The target is an antibiotic biosynthesis monooxygenase from Cyanobacteriota, or possibly one domain of it: MTILTVIARIQAKPGMEKQMQQDLLDIVKPTRSEAGCITFDLLTDTNNPTIFMLYENWESQAALDAHFEQPYVKRVLAAYEVTLAEPIVANFLRKIEP

The starting binder is a 115-residue nanobody: QVQLVESGGALVQPGGSLRLSCAASGFSVSSFLLRWYRQAPGKEREWVAGMITVYDARSYEDSVKGRFTISRDDARNTVYLQMNSLKPEDTAVYYCNVFSRRSYWGQGTQVTVSS

The site on the target spans helices (including Gln61, Asp65, Phe68, Glu69, Leu77, Tyr80 and Glu81), strands (including Val6, Glu56 and Ala90) and the loop from Leu84 to Ile88. Numbering is sequential along each chain, with no antibody scheme.

All structures and binding outcomes here are computer predictions, not measurements. Each mutant carries one binder mutation and is compared with the baseline, the best design up to that point.

## Mutant 1: Ser103

What does p.Ser103Arg do to predicted target engagement?

Result: It weakens it. Ser103, in the binder's CDR3 loop, hydrogen-bonds to the target's Glu81. Arginine could in principle pair with that acid, but the mutant cannot be placed reliably on the target. The longer side chain may not fit. Serine stays.

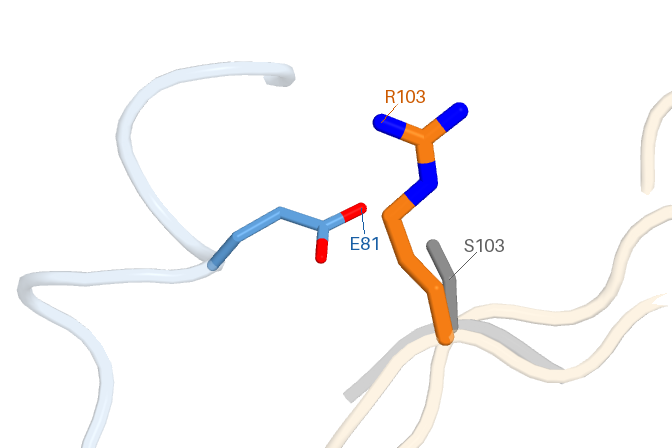
p.Ser103Arg laid onto the baseline's pose near the target's Glu81, with the old side chain gray, the new one orange and target residues blue. In every panel, a dashed line is a polar contact in that particular model; some don't hold up in repeat predictions, and the text doesn't count them.

## Mutant 2: Ser103

Is p.Ser103Tyr something I'd regret ordering?

Result: Probably; predicted binding gets much worse. Tyrosine keeps a hydroxyl but carries it on a bulky ring, and no dependable bound structure emerges. Both larger residues fail, suggesting that the bond to the target's Glu81 needs a short side chain. Serine stays.

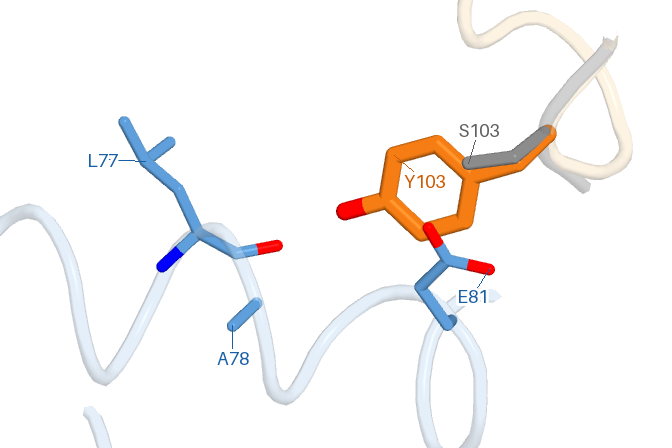
p.Ser103Tyr laid onto the baseline's pose near the target's Leu77, Ala78 and Glu81.

## Mutant 3: Tyr55

True or false: p.Tyr55Lys is predicted to outbind the baseline.

Result: False, it falls far short. Tyr55 in CDR2 nestles against the target's Val6, Glu56, Leu64 and Phe68. It hydrogen-bonds to Glu56 and makes a backbone hydrogen bond with Gln61. The mutant's placement is uncertain; a flexible, charged lysine probably suits this largely nonpolar pocket poorly. Tyrosine stays.

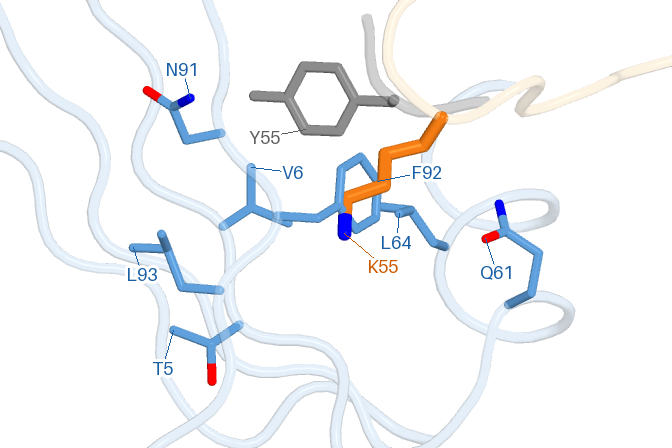
p.Tyr55Lys laid onto the baseline's pose near the target's Val6, Gln61, Leu64 and Phe92.

## Mutant 4: Ser59

Excuse the basic question, but what does p.Ser59Ala do to predicted affinity?

Result: It raises it greatly. Ser59 in CDR2 rests against the target's Glu69, and alanine touches both Glu69 and Phe68. A methyl group plausibly suits the neighboring aromatic ring better than a hydroxyl, which is costly to bury without a partner. This mutant becomes the baseline.

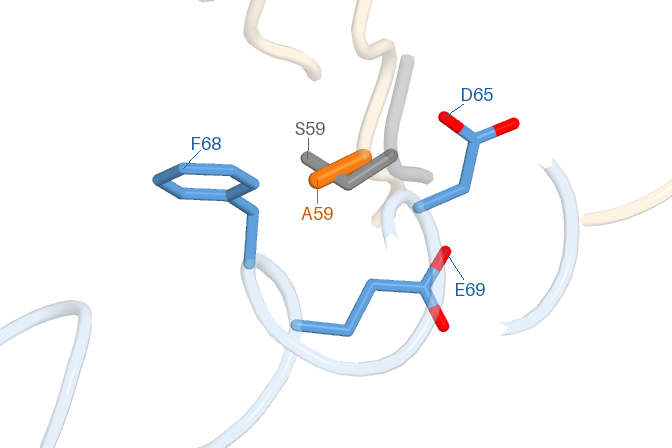
p.Ser59Ala beside the target's Asp65, Phe68 and Glu69.

## Mutant 5: Leu33

What consequence is expected from p.Leu33Asn?

Result: Much weaker predicted engagement. Leu33 in CDR1 only grazes the target's Leu77, yet the polar replacement leaves no trustworthy model of the complex. So slight a contact hardly explains the loss; leucine may also support the binder's own loops. It stays.

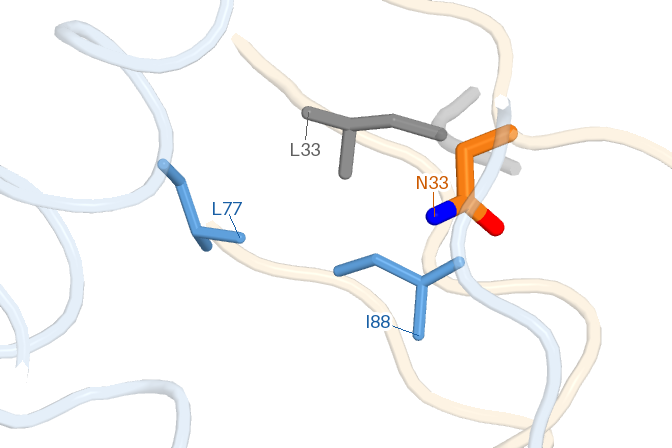
p.Leu33Asn beside the target's Leu77 and Ile88.

## Mutant 6: Val54

Would I regret ordering p.Val54Pro?

Result: No, it improves predicted binding. Val54 in CDR2 lies against the target's Ile88 and Ala90. Proline keeps only Ile88, and the binder's Phe32 loses touch with the target's Leu77. These contacts do not explain the gain, though proline may stiffen the loop in a useful shape. This mutant becomes the baseline.

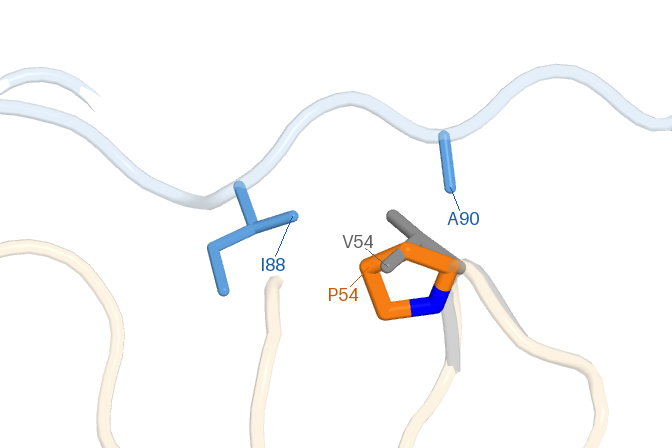
p.Val54Pro beside the target's Ile88 and Ala90.

## Mutant 7: Phe32

True or false: p.Phe32Asn would beat the baseline in modelled binding.

Result: False, it does far worse. Phe32 in CDR1 covers a hydrophobic patch formed by the target's Tyr80, Leu84, Pro87 and Ile88. With asparagine the binding position is unresolved, presumably because a small amide cannot replace a broad nonpolar ring. Phenylalanine stays.

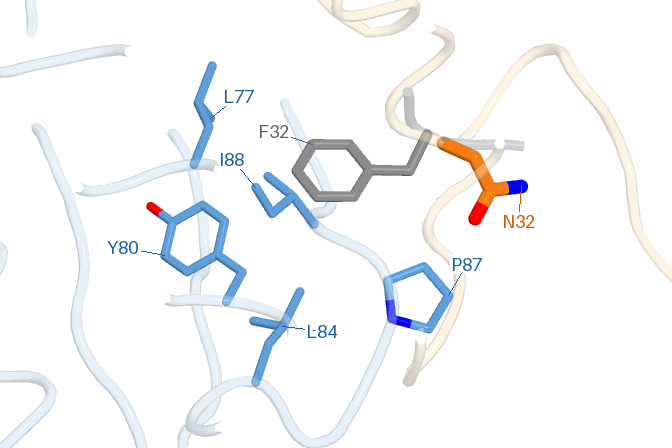
p.Phe32Asn beside the target's Tyr80, Leu84, Pro87 and Ile88.

## Mutant 8: Ile52

A simple question: how does p.Ile52Tyr affect computed affinity?

Result: It reduces it sharply. Ile52 in CDR2 leans on the target's Phe68. Tyrosine keeps that contact and also reaches the target's Leu77, so the loss is not one of missing contacts. The ring may crowd the space or bury its hydroxyl. Isoleucine stays.

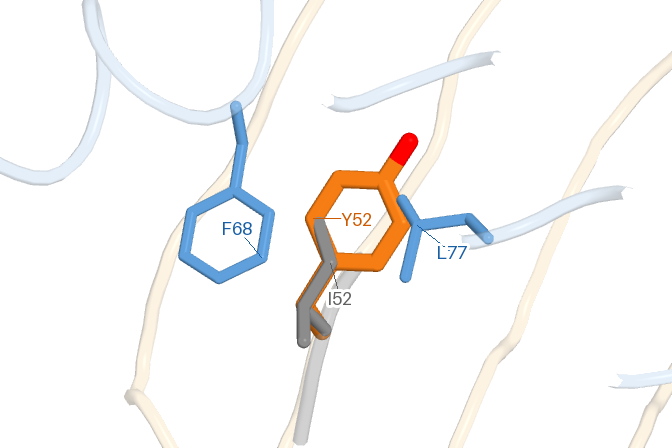
p.Ile52Tyr beside the target's Phe68 and Leu77.

## Mutant 9: Arg58

What is the forecast for engagement with p.Arg58Pro?

Result: Probably much weaker. Arg58 in CDR2 makes a backbone hydrogen bond with the target's Asp65, and the mutant has no reliable docked position. Proline lacks a backbone NH and restricts the chain's shape, and either feature could break that bond. Arginine stays.

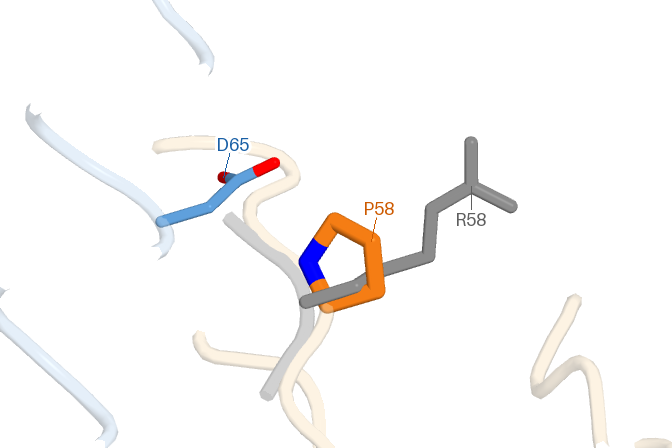
p.Arg58Pro laid onto the baseline's pose near the target's Asp65.

## Mutant 10: Tyr55

Binding-wise, would p.Tyr55Leu be an order to regret?

Result: Probably; modelled binding drops steeply. In this baseline Tyr55 also touches the target's Ala8. Leucine is nonpolar, like much of the pocket, but has neither the ring nor the hydroxyl to meet the target's Glu56. The complex becomes uncertain, suggesting that hydrophobicity alone is insufficient. Tyrosine stays.

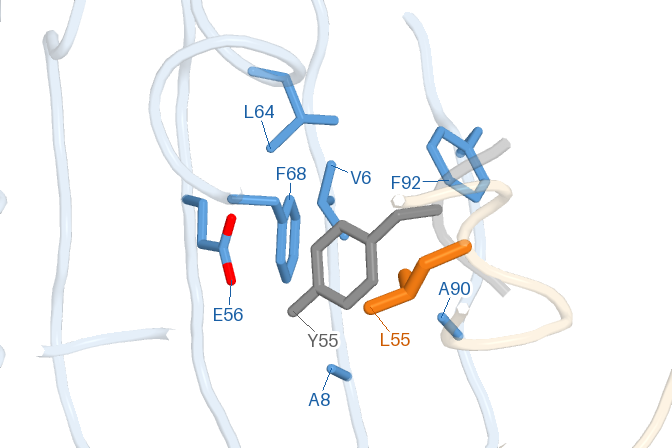
p.Tyr55Leu among the target's Val6, Ala8, Glu56, Leu64 and Phe68.

## Mutant 11: Arg101

True or false: predicted binding is better with p.Arg101Met.

Result: False, it is far worse. Arg101 in CDR3 forms a salt bridge with the target's Glu86. Methionine is long but uncharged, and yields no convincing bound arrangement. The charge pair probably matters. Arginine stays.

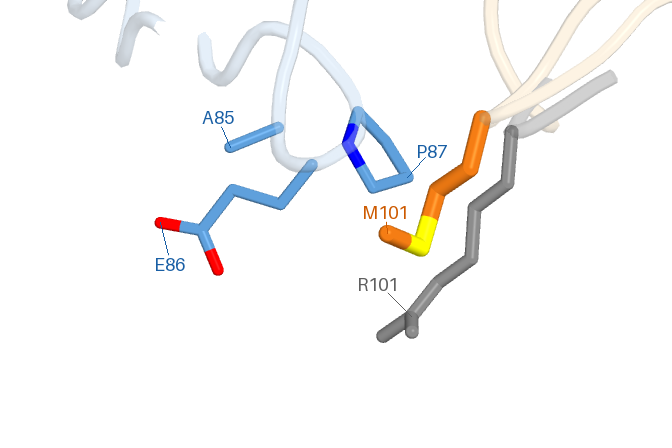
p.Arg101Met beside the target's Ala85, Glu86 and Pro87.

## Mutant 12: Arg35

Forgive my asking, but what does p.Arg35Tyr do to expected affinity?

Result: It lowers it greatly. Arg35 in CDR1 forms a salt bridge with the target's Glu81. With tyrosine, where the binder sits is unclear. A rigid, neutral ring likely cannot stand in for a flexible positive side chain. Arginine stays.

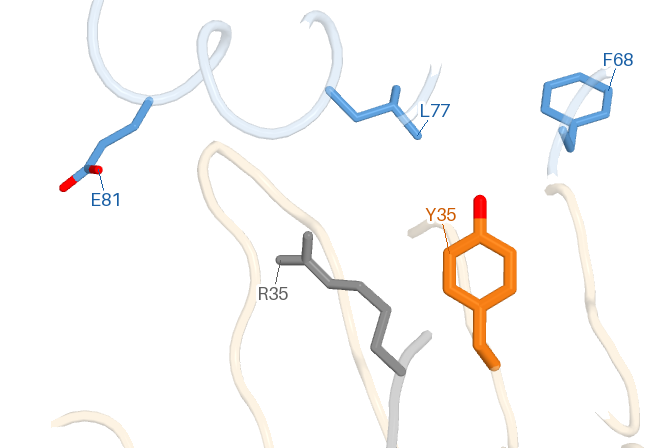
p.Arg35Tyr beside the target's Phe68, Leu77 and Glu81.

## Mutant 13: Phe32

What should we predict for engagement after p.Phe32Tyr?

Result: Probably much weaker engagement. Tyrosine meets the same target residues as phenylalanine (Tyr80, Leu84, Pro87 and Ile88), so the contacts give no explanation. Taken with the asparagine mutant, this suggests that the patch tolerates polar groups badly. Phenylalanine stays.

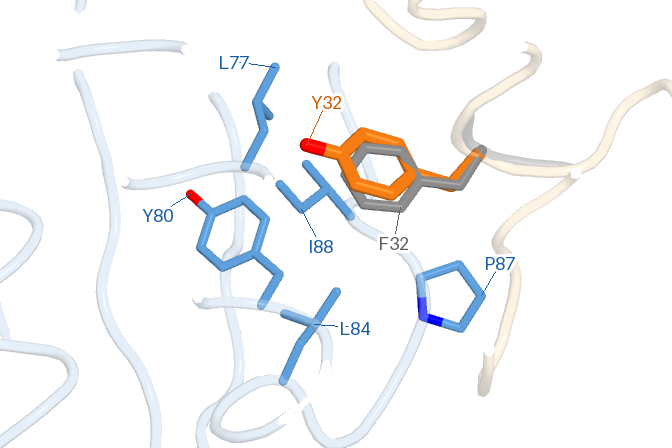
p.Phe32Tyr beside the target's Tyr80, Leu84, Pro87 and Ile88.

## Mutant 14: Ala57

Is p.Ala57His a mutation I'd be sorry to order?

Result: Probably; predicted binding is far poorer. Ala57 in CDR2 sits against the target's Asp65 and Phe68. Histidine keeps both and adds hydrogen bonds to the target's Asp65 and Glu69.

Elsewhere, the binder's Leu33 and Trp47 lose the target's Leu77 and Lys74 respectively, while the binder's Tyr55 trades the target's Val6 for Phe92. The larger residue seems to shift the whole binder, outweighing its new bonds. Alanine stays.

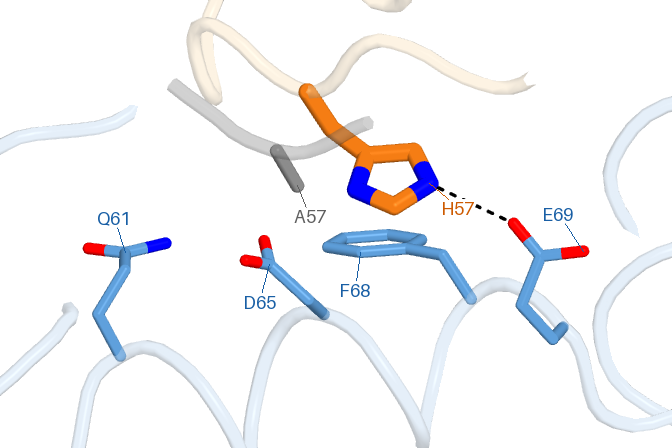
p.Ala57His beside the target's Gln61, Asp65, Phe68 and Glu69.

## Mutant 15: Tyr55

True or false: p.Tyr55Phe would outperform the baseline in computed binding.

Result: False, it underperforms badly. Phenylalanine keeps the target's Val6, Ala8 and Phe68 and the backbone bond with Gln61. It loses Glu56, hydrogen bond included, and Leu64, touching Ile88 and Ala90 instead. The binder's Asp56 gains the target's Phe92, and the binder's Phe32 loses the target's Pro87.

Only a hydroxyl is removed, so its bond to the target's Glu56 probably anchors the ring. Lysine and leucine lack that hydroxyl too. Tyrosine stays.

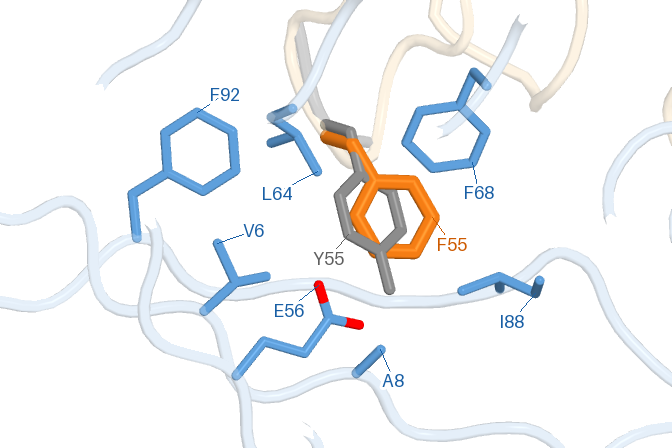
p.Tyr55Phe among the target's Val6, Ala8, Glu56, Leu64, Phe68 and Ile88.

## Mutant 16: Asp56

Another basic question: what does p.Asp56Asn do to modelled affinity?

Result: It raises it. Both residues at this CDR2 position make a backbone hydrogen bond with the target's Gln61, so the contacts do not account for the gain. Shedding a negative charge may help against a site rich in acids. This mutant becomes the baseline.

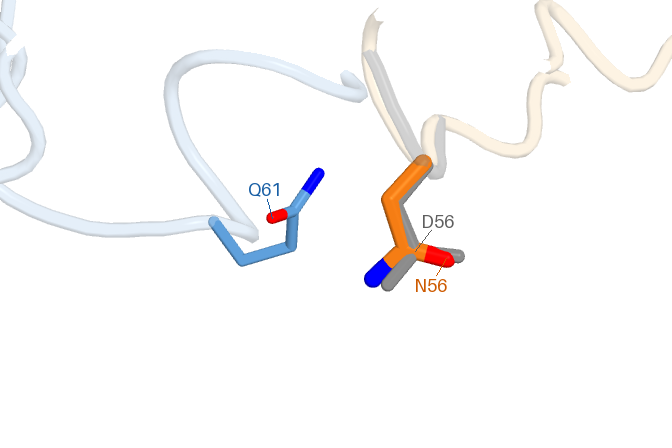
p.Asp56Asn beside the target's Gln61.

## Mutant 17: Ala59

What is the predicted consequence of p.Ala59Ser?

Result: Weaker engagement. The restored serine touches the target's Phe68 and Glu69, just as alanine does. The binder's Ala57 loses the target's Asp65, and the binder's Tyr55 gains the target's Ala90. Alanine is now preferred in both backgrounds, probably for its nonpolar character more than for merely reaching Phe68. It stays.

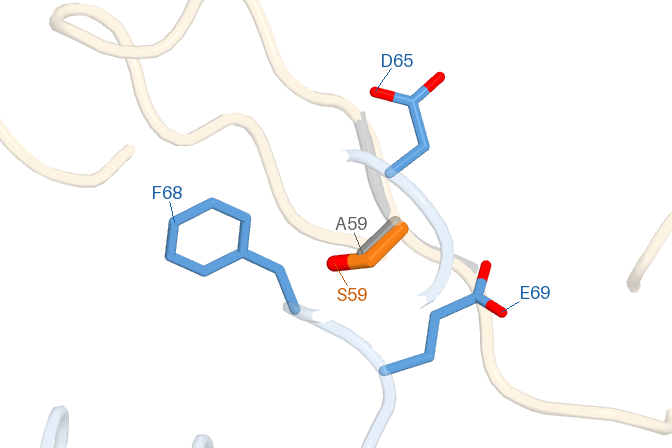
p.Ala59Ser beside the target's Asp65, Phe68 and Glu69.

## Mutant 18: Phe99

Would ordering p.Phe99Leu leave me with regrets?

Result: Probably; predicted binding gets worse. Phe99 in CDR3 lies against the target's Tyr80 and Glu81, whereas leucine reaches only Glu81. The lost contact between aromatic rings is a likely cause. Phenylalanine stays.

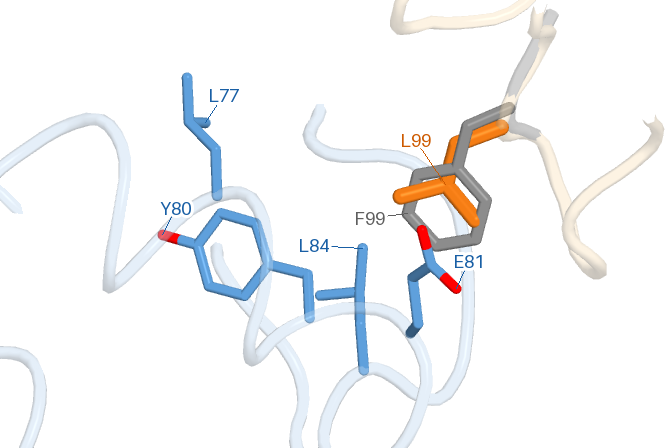
p.Phe99Leu beside the target's Leu77, Tyr80, Glu81 and Leu84.

## What does this target want?

The best design carries p.Val54Pro, p.Asp56Asn and p.Ser59Ala, all in CDR2. It has a confidently modelled interface and is predicted to bind far better than the starting nanobody.

Its sequence is: QVQLVESGGALVQPGGSLRLSCAASGFSVSSFLLRWYRQAPGKEREWVAGMITPYNARAYEDSVKGRFTISRDDARNTVYLQMNSLKPEDTAVYYCNVFSRRSYWGQGTQVTVSS

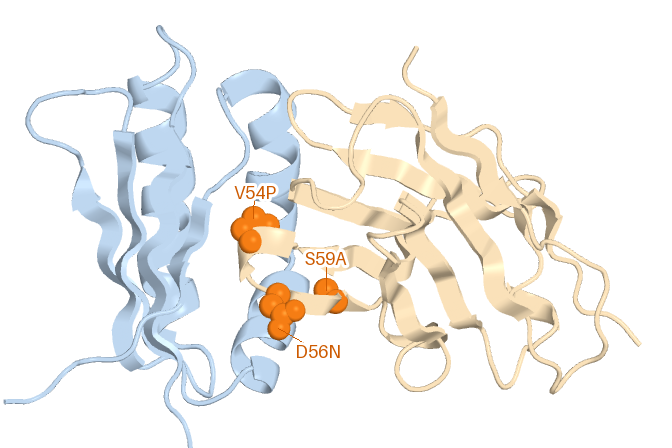
The final complex, with the target pale blue, the binder pale orange and the side chains that differ from the start as orange spheres.

The predictions favor aromatic anchors on the binder: Tyr55 with its hydroxyl bonded to the target's Glu56, Phe32 on the hydrophobic patch from the target's Tyr80 to Ile88, and Phe99 against the target's Tyr80. They also favor positive charge at the binder's Arg35 and Arg101, facing the target's Glu81 and Glu86. The framework's Lys65 pairs with the target's Glu69, but no mutant tests it.

Around the target's Phe68, the favored binder residues are compact and nonpolar: Ile52, Ala57 and Ala59. The rest of the CDR2 contact does best with proline at 54, neutral asparagine at 56 and a backbone at 58 free to bond with the target's Asp65. Elsewhere in the binder, Leu33 and the small Ser103 are best kept.

The predictions disfavor added bulk at binder positions 52, 57 and 103, polar groups at 32, 33 and 59, proline at 58, and loss of either salt-bridging arginine or the Tyr55 hydroxyl. Extra contacts alone are a poor guide here, since the gains come from small changes that leave the anchors in place.